# A nanobody against a bacterial Nudix hydrolase domain-containing protein

A glutamate on one helix of the target, a bacterial Nudix hydrolase domain-containing protein, met all three CDR loops of the starting nanobody. Around it lay a largely charged surface, broken by leucines and aromatic side chains. All structures and binding effects here were computed rather than measured, and may be mistaken.

Target sequence: MNWSLRRPAARVVLLDSSSRVFLMKGSDPMRPEKGTWWEIPGGGIEPGEKSADAARRELYEECGFDKVDVGPCIWTQYVEFDFAMYHFKSDEKIHVAYSETSGEWNPKGLEALEAAAFEDGKWWRIDELLESDEATLPQRLREFLPDIVKGDIPKEPIDISPIE

Starting nanobody: QVQLQESGGGLVQPGGSLRLSCAASGFTISEYPMNWVRQAPGEGREWVSSIRANDDNTNYADSVKGRFTIARDNVKNTLYLLMDSLKSDDTAVYYCARMDYPDDYVSRIRFSWGQGTQVTVSS

Predicted structure:
């Protein structure tokens, strides 16, 4: 039986100066047959916290990147997924951020579940990502990321929710 | 049944041009992200170009930017790759690919491939 959790979340598309995107490699320890996937950093927004501040906090906690200026919200999505003992219903605000340097993945404050789930972090080239069949979160990352890499930042966030 | 049929490859001299076609059947080509991918002998696959579903947003690998153009003809249900200023490094089998999302969000992205068309650039 899964606990149902509904909460707002903030995530970040972190790009380096070479137009690579930072993704973390995740798995579900309760569902090892699902394999692994790659996801952008992020997590729940705390009460009273702005989504950009949550994204900045999660970058530090999950990845060890500090002093990153988190930019505007570029995408939104609603996604439901099962992870561990939970069924998540996530309302996500996804921001863009830029790093002058590519750092190594060095998490600083993973919760126990995250520590079991995240195994690696990697800076992906955009062309590498577009030819890959690896699962990504957001699921539609390959469709929308190229515009961001080109610098075509939308005036209003684009809804990238999975297609029914 | 989804089918993709590439054509238009051939032998061309450096600096030449070719137009590749990918005829699609069993689905509406504008409703899916479509890609060109190439593979040279003994090499891995290399993404070349993409066109997004339901709009004509296009993207290109740095190695072909400014020389190649991806386009879609929704009346003919056909994807094209217009290749100009061809170089010997462009020699490869070129594949048309449809990108699909599985229902399970953590499963691998599925690609439906054509059989490929050979492009050979030699002096």
């Amino acid at each position: 039986m899964n606990w149902s959790l509904r909460r707002p979340a903030a995530r970040v598309v972190l790009l380096d100066s070479s137009s690579r995107v930072f993704l973390m490699k995740g798995s579900d320890p309760m569902r090892p047959e699902k394999g692994t996937w790659w996801e952008i950093p992020g997590g729940g927004i705390e009460p009273g916290e702005k989504s950009a501040d949550a994204a900045r906090r999660e970058l530090y906690e999950e990845c060890g990147f500090d002093k990153v200026d988190v930019g505007p919200c570029i995408w939104t999505q609603y996604v439901e997924f099962d992870f561990a003992m939970y069924h998540f219903k996530s309302d996500e605000k996804i921001h863009v951020a830029y790093s002058e340097t590519s750092g190594e993945w060095n998490p600083k404050g993973l919760e126990a579940l995250e520590a079991a789930a995240f195994e690696d972090g990697k800076w992906w080239r955009i062309d590498e990502l577009l030819e890959s069949d690896e699962a990504t979160l957001p699921q539609r990352l390959r469709e929308f990321l190229p515009d961001i890499v080109k610098g075509d930042i939308p005036k209003e966030p684009i809804d990238i929710s999975p297609i029914e | 049944q989804v089918q993709l049929q590439e054509s238009g490859g051939g032998l061309v001299q450096p600096g030449g041009s070719l137009r590749l076609s990918c005829a699609a059947s069993g689905f509406t080509i504008s409703e899916y992200p479509m890609n060109w991918v190439r593979q040279a002998p003994g090499e891995g696959r290399e993404w070349v170009s993409s066109i997004r579903a339901n709009d004509d947003n296009t993207n290109y690998a740095d190695s072909v930017k400014g020389r190649f153009t991806i386009a879609r003809d929704n009346v003919k249900n056909t994807l094209y790759l217009l290749m100009d200023s061809l170089k010997s490094d462009d020699t490869a089998v070129y594949y048309c690919a449809r990108m699909d999302y599985p229902d399970d969000y953590v499963s691998r992205i599925r690609f439906s491939w054509g059989q490929g068309t050979q492009v050979t650039v030699s002096s």

Numbering runs sequentially along each chain, without an antibody scheme. Every change was made in the binder, and each variant was compared with the parent sequence, meaning the best design up to that point.

## The target's helices and the loops facing them

N59Y in CDR2 and R108N in CDR3 were together predicted to impair binding. In the parent sequence, binder N59 hydrogen-bonded to target K150, and R108 formed salt bridges with target D133 and E134. The variant could not be placed reliably, so losing those pairings is only a plausible explanation.

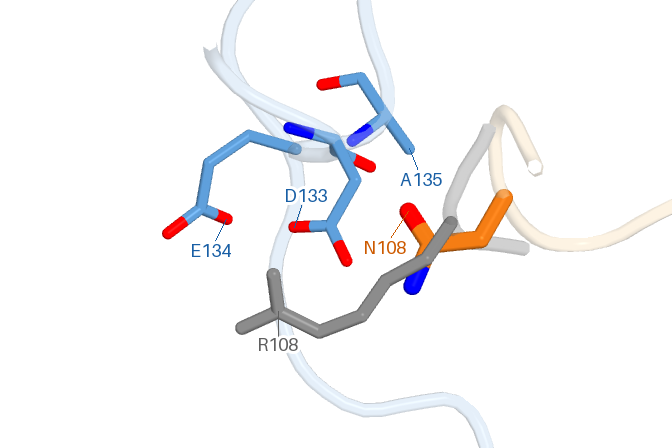
R108N overlaid on the parent pose near target D133, E134 and A135, with the old side chain gray, the new one orange and target residues blue. Throughout, dashed lines are the polar contacts of just the one model drawn; the discussion ignores those that don't recur across predictions.

With P33F in CDR1, predicted affinity rose sharply. Proline had touched only target E143, whereas phenylalanine also reached L130 and R142. The ring probably suited a surface built from leucine and the aliphatic stems of charged residues. F33 was carried forward.

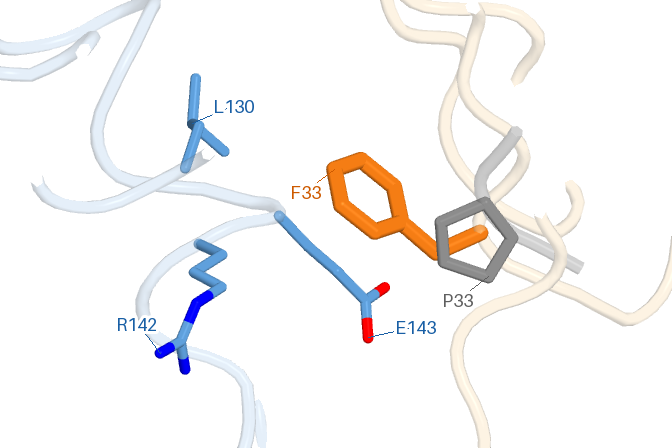
P33F beside target L130, R142 and E143.

The variant pairing T58S in CDR2 with Y101D in CDR3 was expected to be a much weaker binder. Tyrosine had lain against target Q139, R140 and E143, hydrogen-bonding to the last. Aspartate held no stable contact, perhaps being too short and repelled by the glutamate. Binder position 58 also lost its backbone hydrogen bond to target K150, so the blame could be shared.

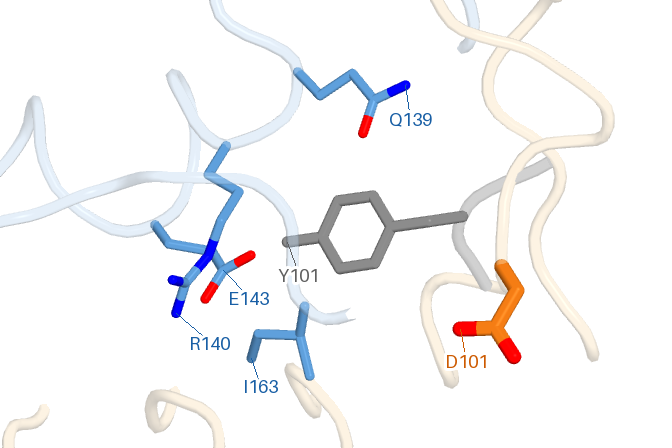
Y101D with target Q139, R140 and E143.

Within CDR2, N57Y plus N59D was expected to hurt. Tyrosine traded a hydrogen bond with target D147 for one with D152 and rested against D147 and K150, while the new aspartate formed a salt bridge with target K150. These reasonable-looking contacts did not explain the decline.

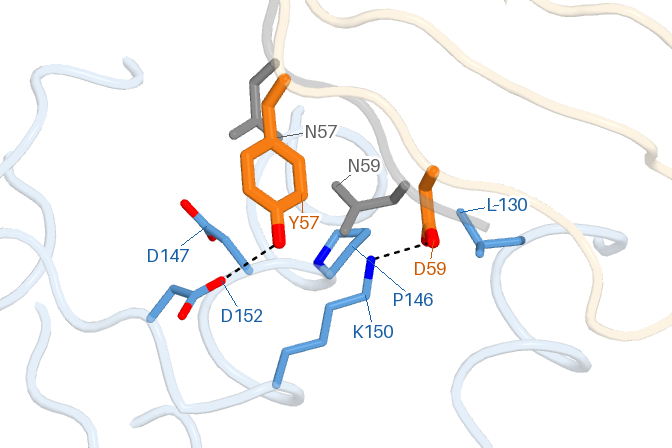
N57Y and N59D near target P146, D147, K150 and D152.

A CDR1 variant, E31D with F33Y, was predicted to bind worse. Binder position 31 had little contact either way, but tyrosine at 33 lost target L130 and R142, keeping only E143. Its hydroxyl may have been awkward to bury there, although that change was not tested alone.

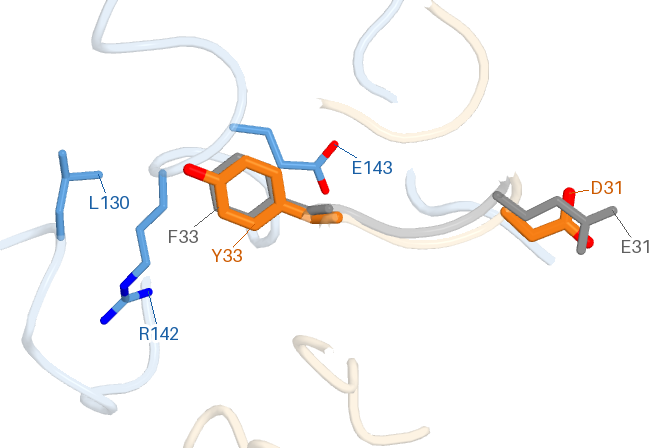
E31D and F33Y with target L130, R142 and E143.

## CDR3, the aromatic patch and the acidic stretch

Predicted affinity fell when M99W and D104Y were combined in CDR3. Tryptophan leaned on target R142 as methionine had, but tyrosine gave up the salt bridge to target K34. Binder Y101 also lost its hydrogen bond to target E143, suggesting that the bulkier residues disturbed the loop.

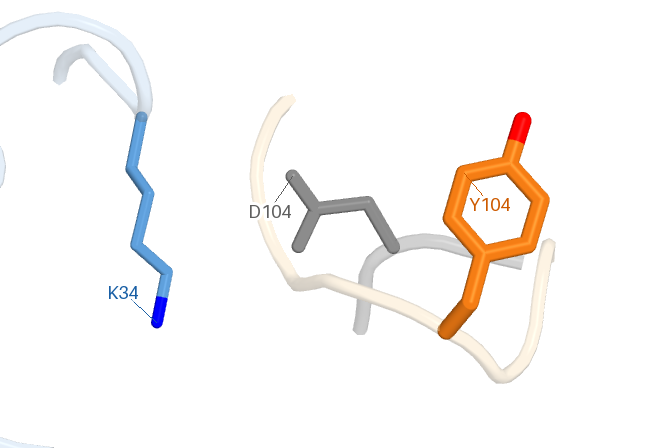
D104Y and target K34.

Y105H and F111K, also in CDR3, were together expected to help. Phenylalanine had simply rested on target D133, whereas lysine formed a salt bridge with it and hydrogen-bonded to the target's E131 backbone. The binder's framework residue R45 gained a salt bridge to that glutamate too, and histidine sat against target F81 and L137. Both changes entered the parent sequence.

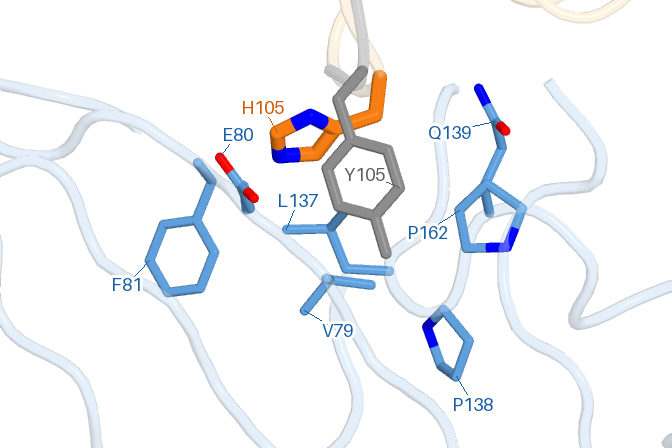
Y105H among target V79, F81, L137, Q139 and P162.

The reversion H105Y left predicted binding about the same. Tyrosine kept target L137 and touched E80 in place of F81. This pointed to F111K as the source of the preceding gain, probably because a positive charge complemented the acidic stretch. The parent sequence kept H105.

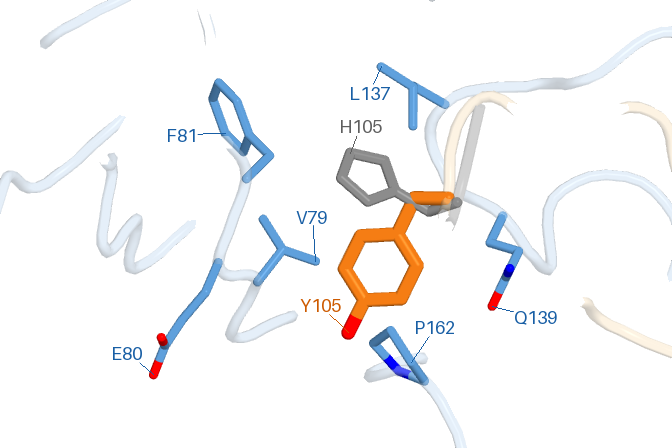
H105Y beside target E80, F81 and L137.

Combining F33Q in CDR1 with S107I in CDR3 was predicted to impair binding severely. No dependable pose emerged. Serine had only grazed target A135, so removing the ring from target L130, R142 and E143 seemed the likelier cause, though isoleucine could have contributed.

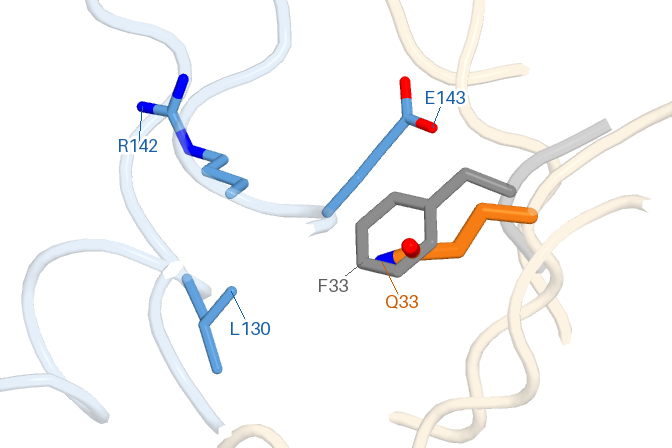
F33Q with target L130, R142 and E143.

H105W with V106M gave a variant expected to be a stronger binder. The larger indole added target W37 to the contacts with F81 and L137, while methionine, like valine, lay against target K34 and W37. Binder D104 also regained its salt bridge to target K34. Both changes were kept.

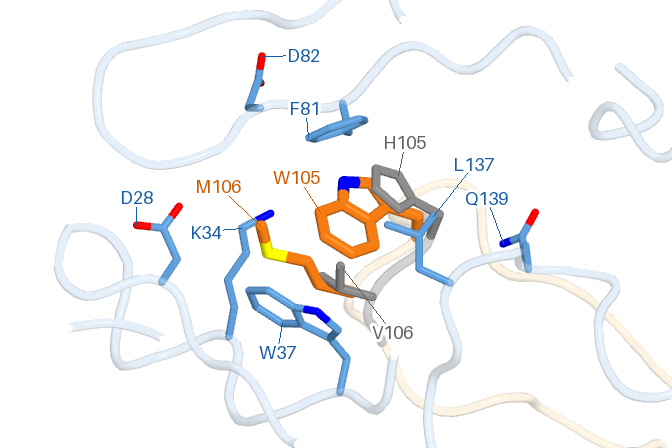
H105W and V106M against target K34, W37, F81 and L137.

W105Y alone made little difference to predicted affinity, and tryptophan stayed. Tyrosine left target W37 but retained F81 and L137, spread onto nearby residues and hydrogen-bonded to target Q77. Since tyrosine had now matched both histidine and tryptophan, V106M probably accounted for the previous gain.

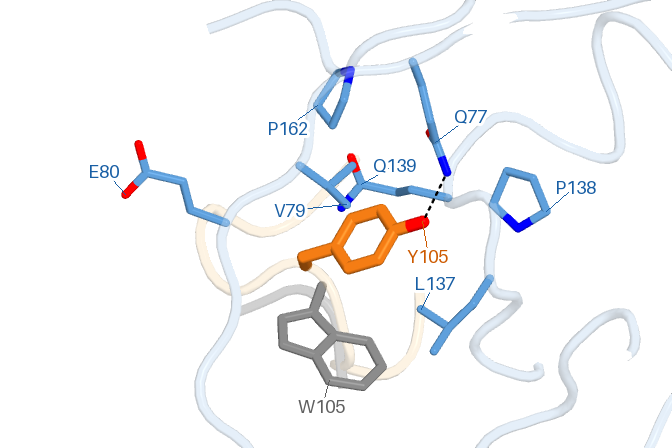
W105Y among target Q77, V79, L137, P138, Q139 and P162.

Further along CDR3, I109S was expected to hurt. Isoleucine had both packed against target D133 and shared a backbone-to-backbone hydrogen bond with it, while serine merely brushed target D133 and A135. The larger side chain may have helped hold the two backbones together.

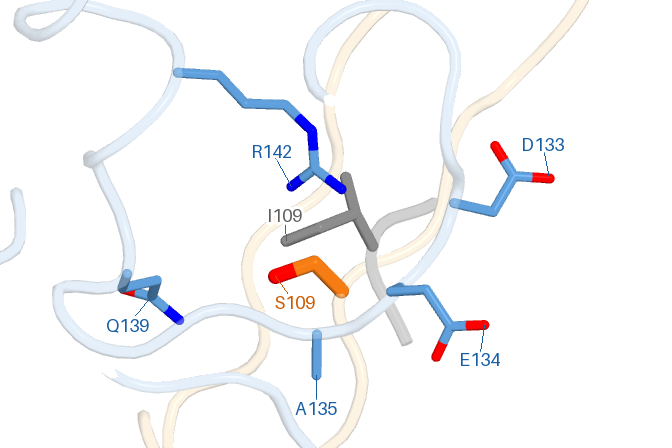
I109S near target D133, E134 and A135.

The pair W105Y and M106N was predicted to bind about as well as the parent sequence, which was retained. Tyrosine covered target F81 and L137, and asparagine stayed against target W37 while hydrogen-bonding to K34. Binder position 106 apparently did not require a hydrophobic residue.

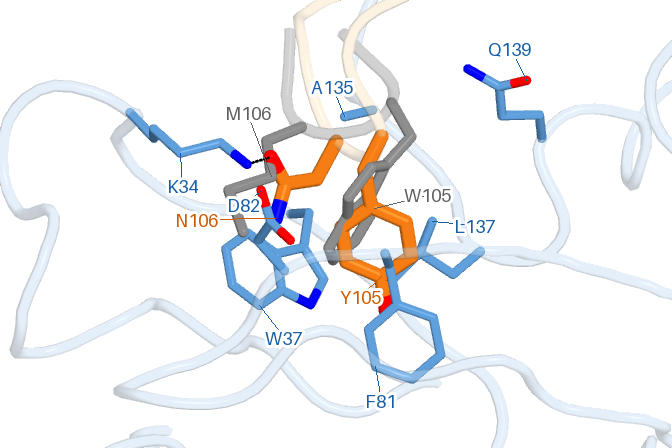
W105Y and M106N with target K34, W37, F81 and L137.

When M106N came with R110K instead, predicted affinity again held steady, and neither change was adopted. Asparagine kept methionine's partners, target K34 and W37, and neither basic residue at binder position 110 engaged the target consistently. Valine had shared those same partners, so the contacts left its apparent disadvantage unexplained.

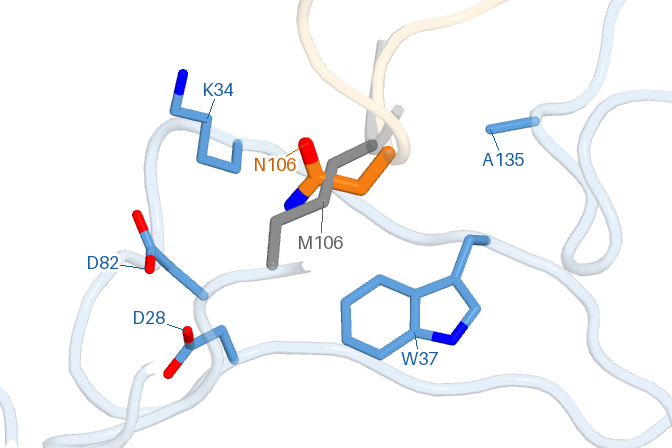
M106N beside target K34 and W37.

## Polar and backbone contacts of CDR2 and CDR3

R52D and N59Q in CDR2 were together expected to hurt greatly. Binder R52 had lain across target E143 and F144 and formed a salt bridge with D147, while binder N59 met target P146 and K150. The variant had no trustworthy pose, but reversing a charge beside the target's carboxylates plausibly turned attraction into repulsion. The glutamine's share remained unknown.

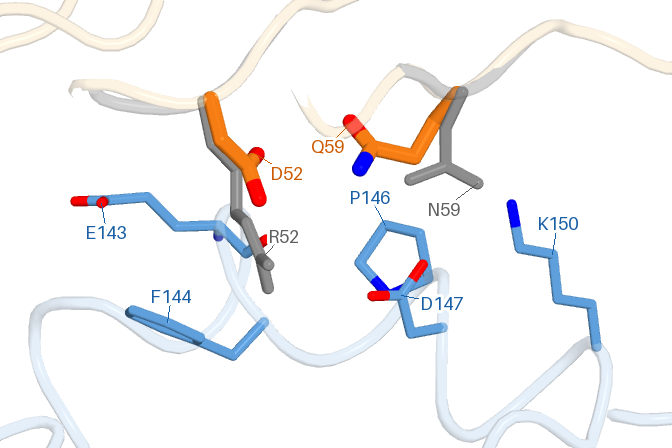
R52D and N59Q overlaid on the parent pose near target E143, F144, P146, D147 and K150.

The single CDR3 change D104T was predicted to bind worse. Threonine lost both the packing and the salt bridge with target K34, as tyrosine had earlier, which argued for a negative charge at this position.

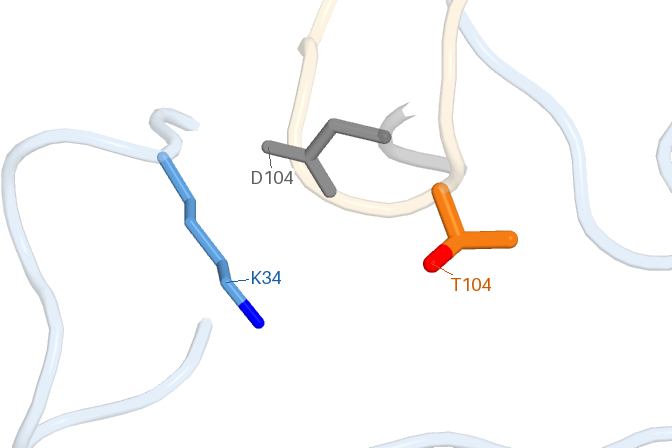
D104T and target K34.

With M99N and I109N in CDR3, predicted affinity fell steeply. Binder position 99 lost a marginal contact with target R142. Asparagine at 109 preserved the backbone bond to target D133 but packed against R142 instead. Binder Y101 also lost its packing on target R140 and E143, and binder R108 on target D133, so the two hydrophobic residues may have supported the loop's shape.

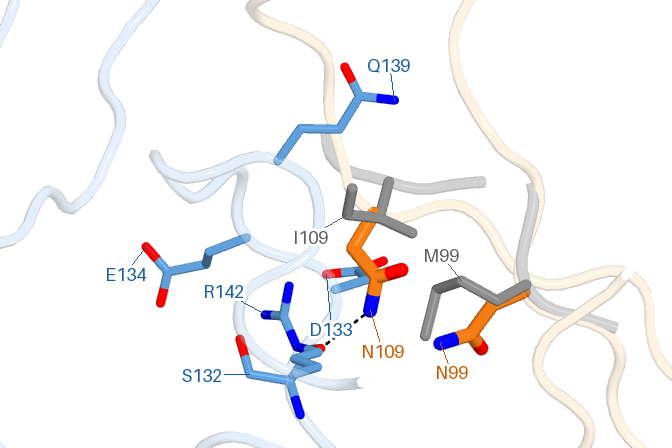
M99N and I109N near target D133, E134, Q139 and R142.

## The whole interface

The best design differed from the start by P33F, Y105W, V106M and F111K. It was predicted to bind far better than the starting nanobody, with a confidently modelled interface.

Final nanobody: QVQLQESGGGLVQPGGSLRLSCAASGFTISEYFMNWVRQAPGEGREWVSSIRANDDNTNYADSVKGRFTIARDNVKNTLYLLMDSLKSDDTAVYYCARMDYPDDWMSRIRKSWGQGTQVTVSS

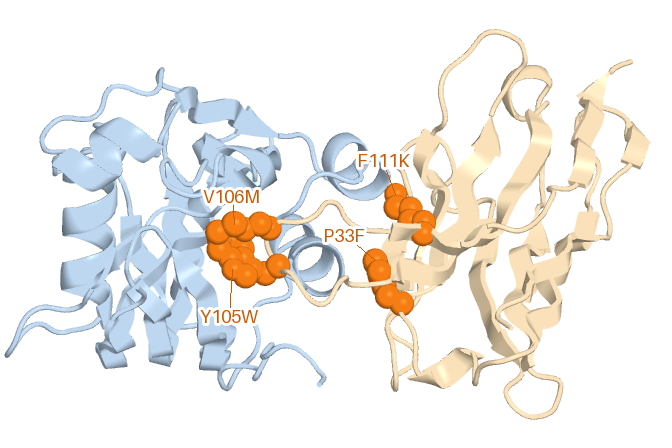
The final complex, with the target pale blue, the binder pale orange and side chains that differ from the start as orange spheres.

On the target's helices, the predictions favored phenylalanine at binder position 33, covering target L130, R142 and E143. They also favored keeping binder Y101 against target E143, and binder R52, N57 and N59 facing target D147 and K150, although that evidence came from paired changes.

Elsewhere they favored complementary charge: binder D104 opposite target K34, and binder K111, probably along with R108, at the acidic stretch around target D133. Binder position 109 did best as isoleucine, and 99 as methionine. Histidine, tyrosine and tryptophan all served at binder position 105 beside target L137, while methionine or asparagine suited 106 beside target W37.

The changes to avoid, by these predictions, were acidic residues at binder positions 52 or 101, polar groups at 33, loss of the carboxylate at 104, and small polar replacements at 99 or 109.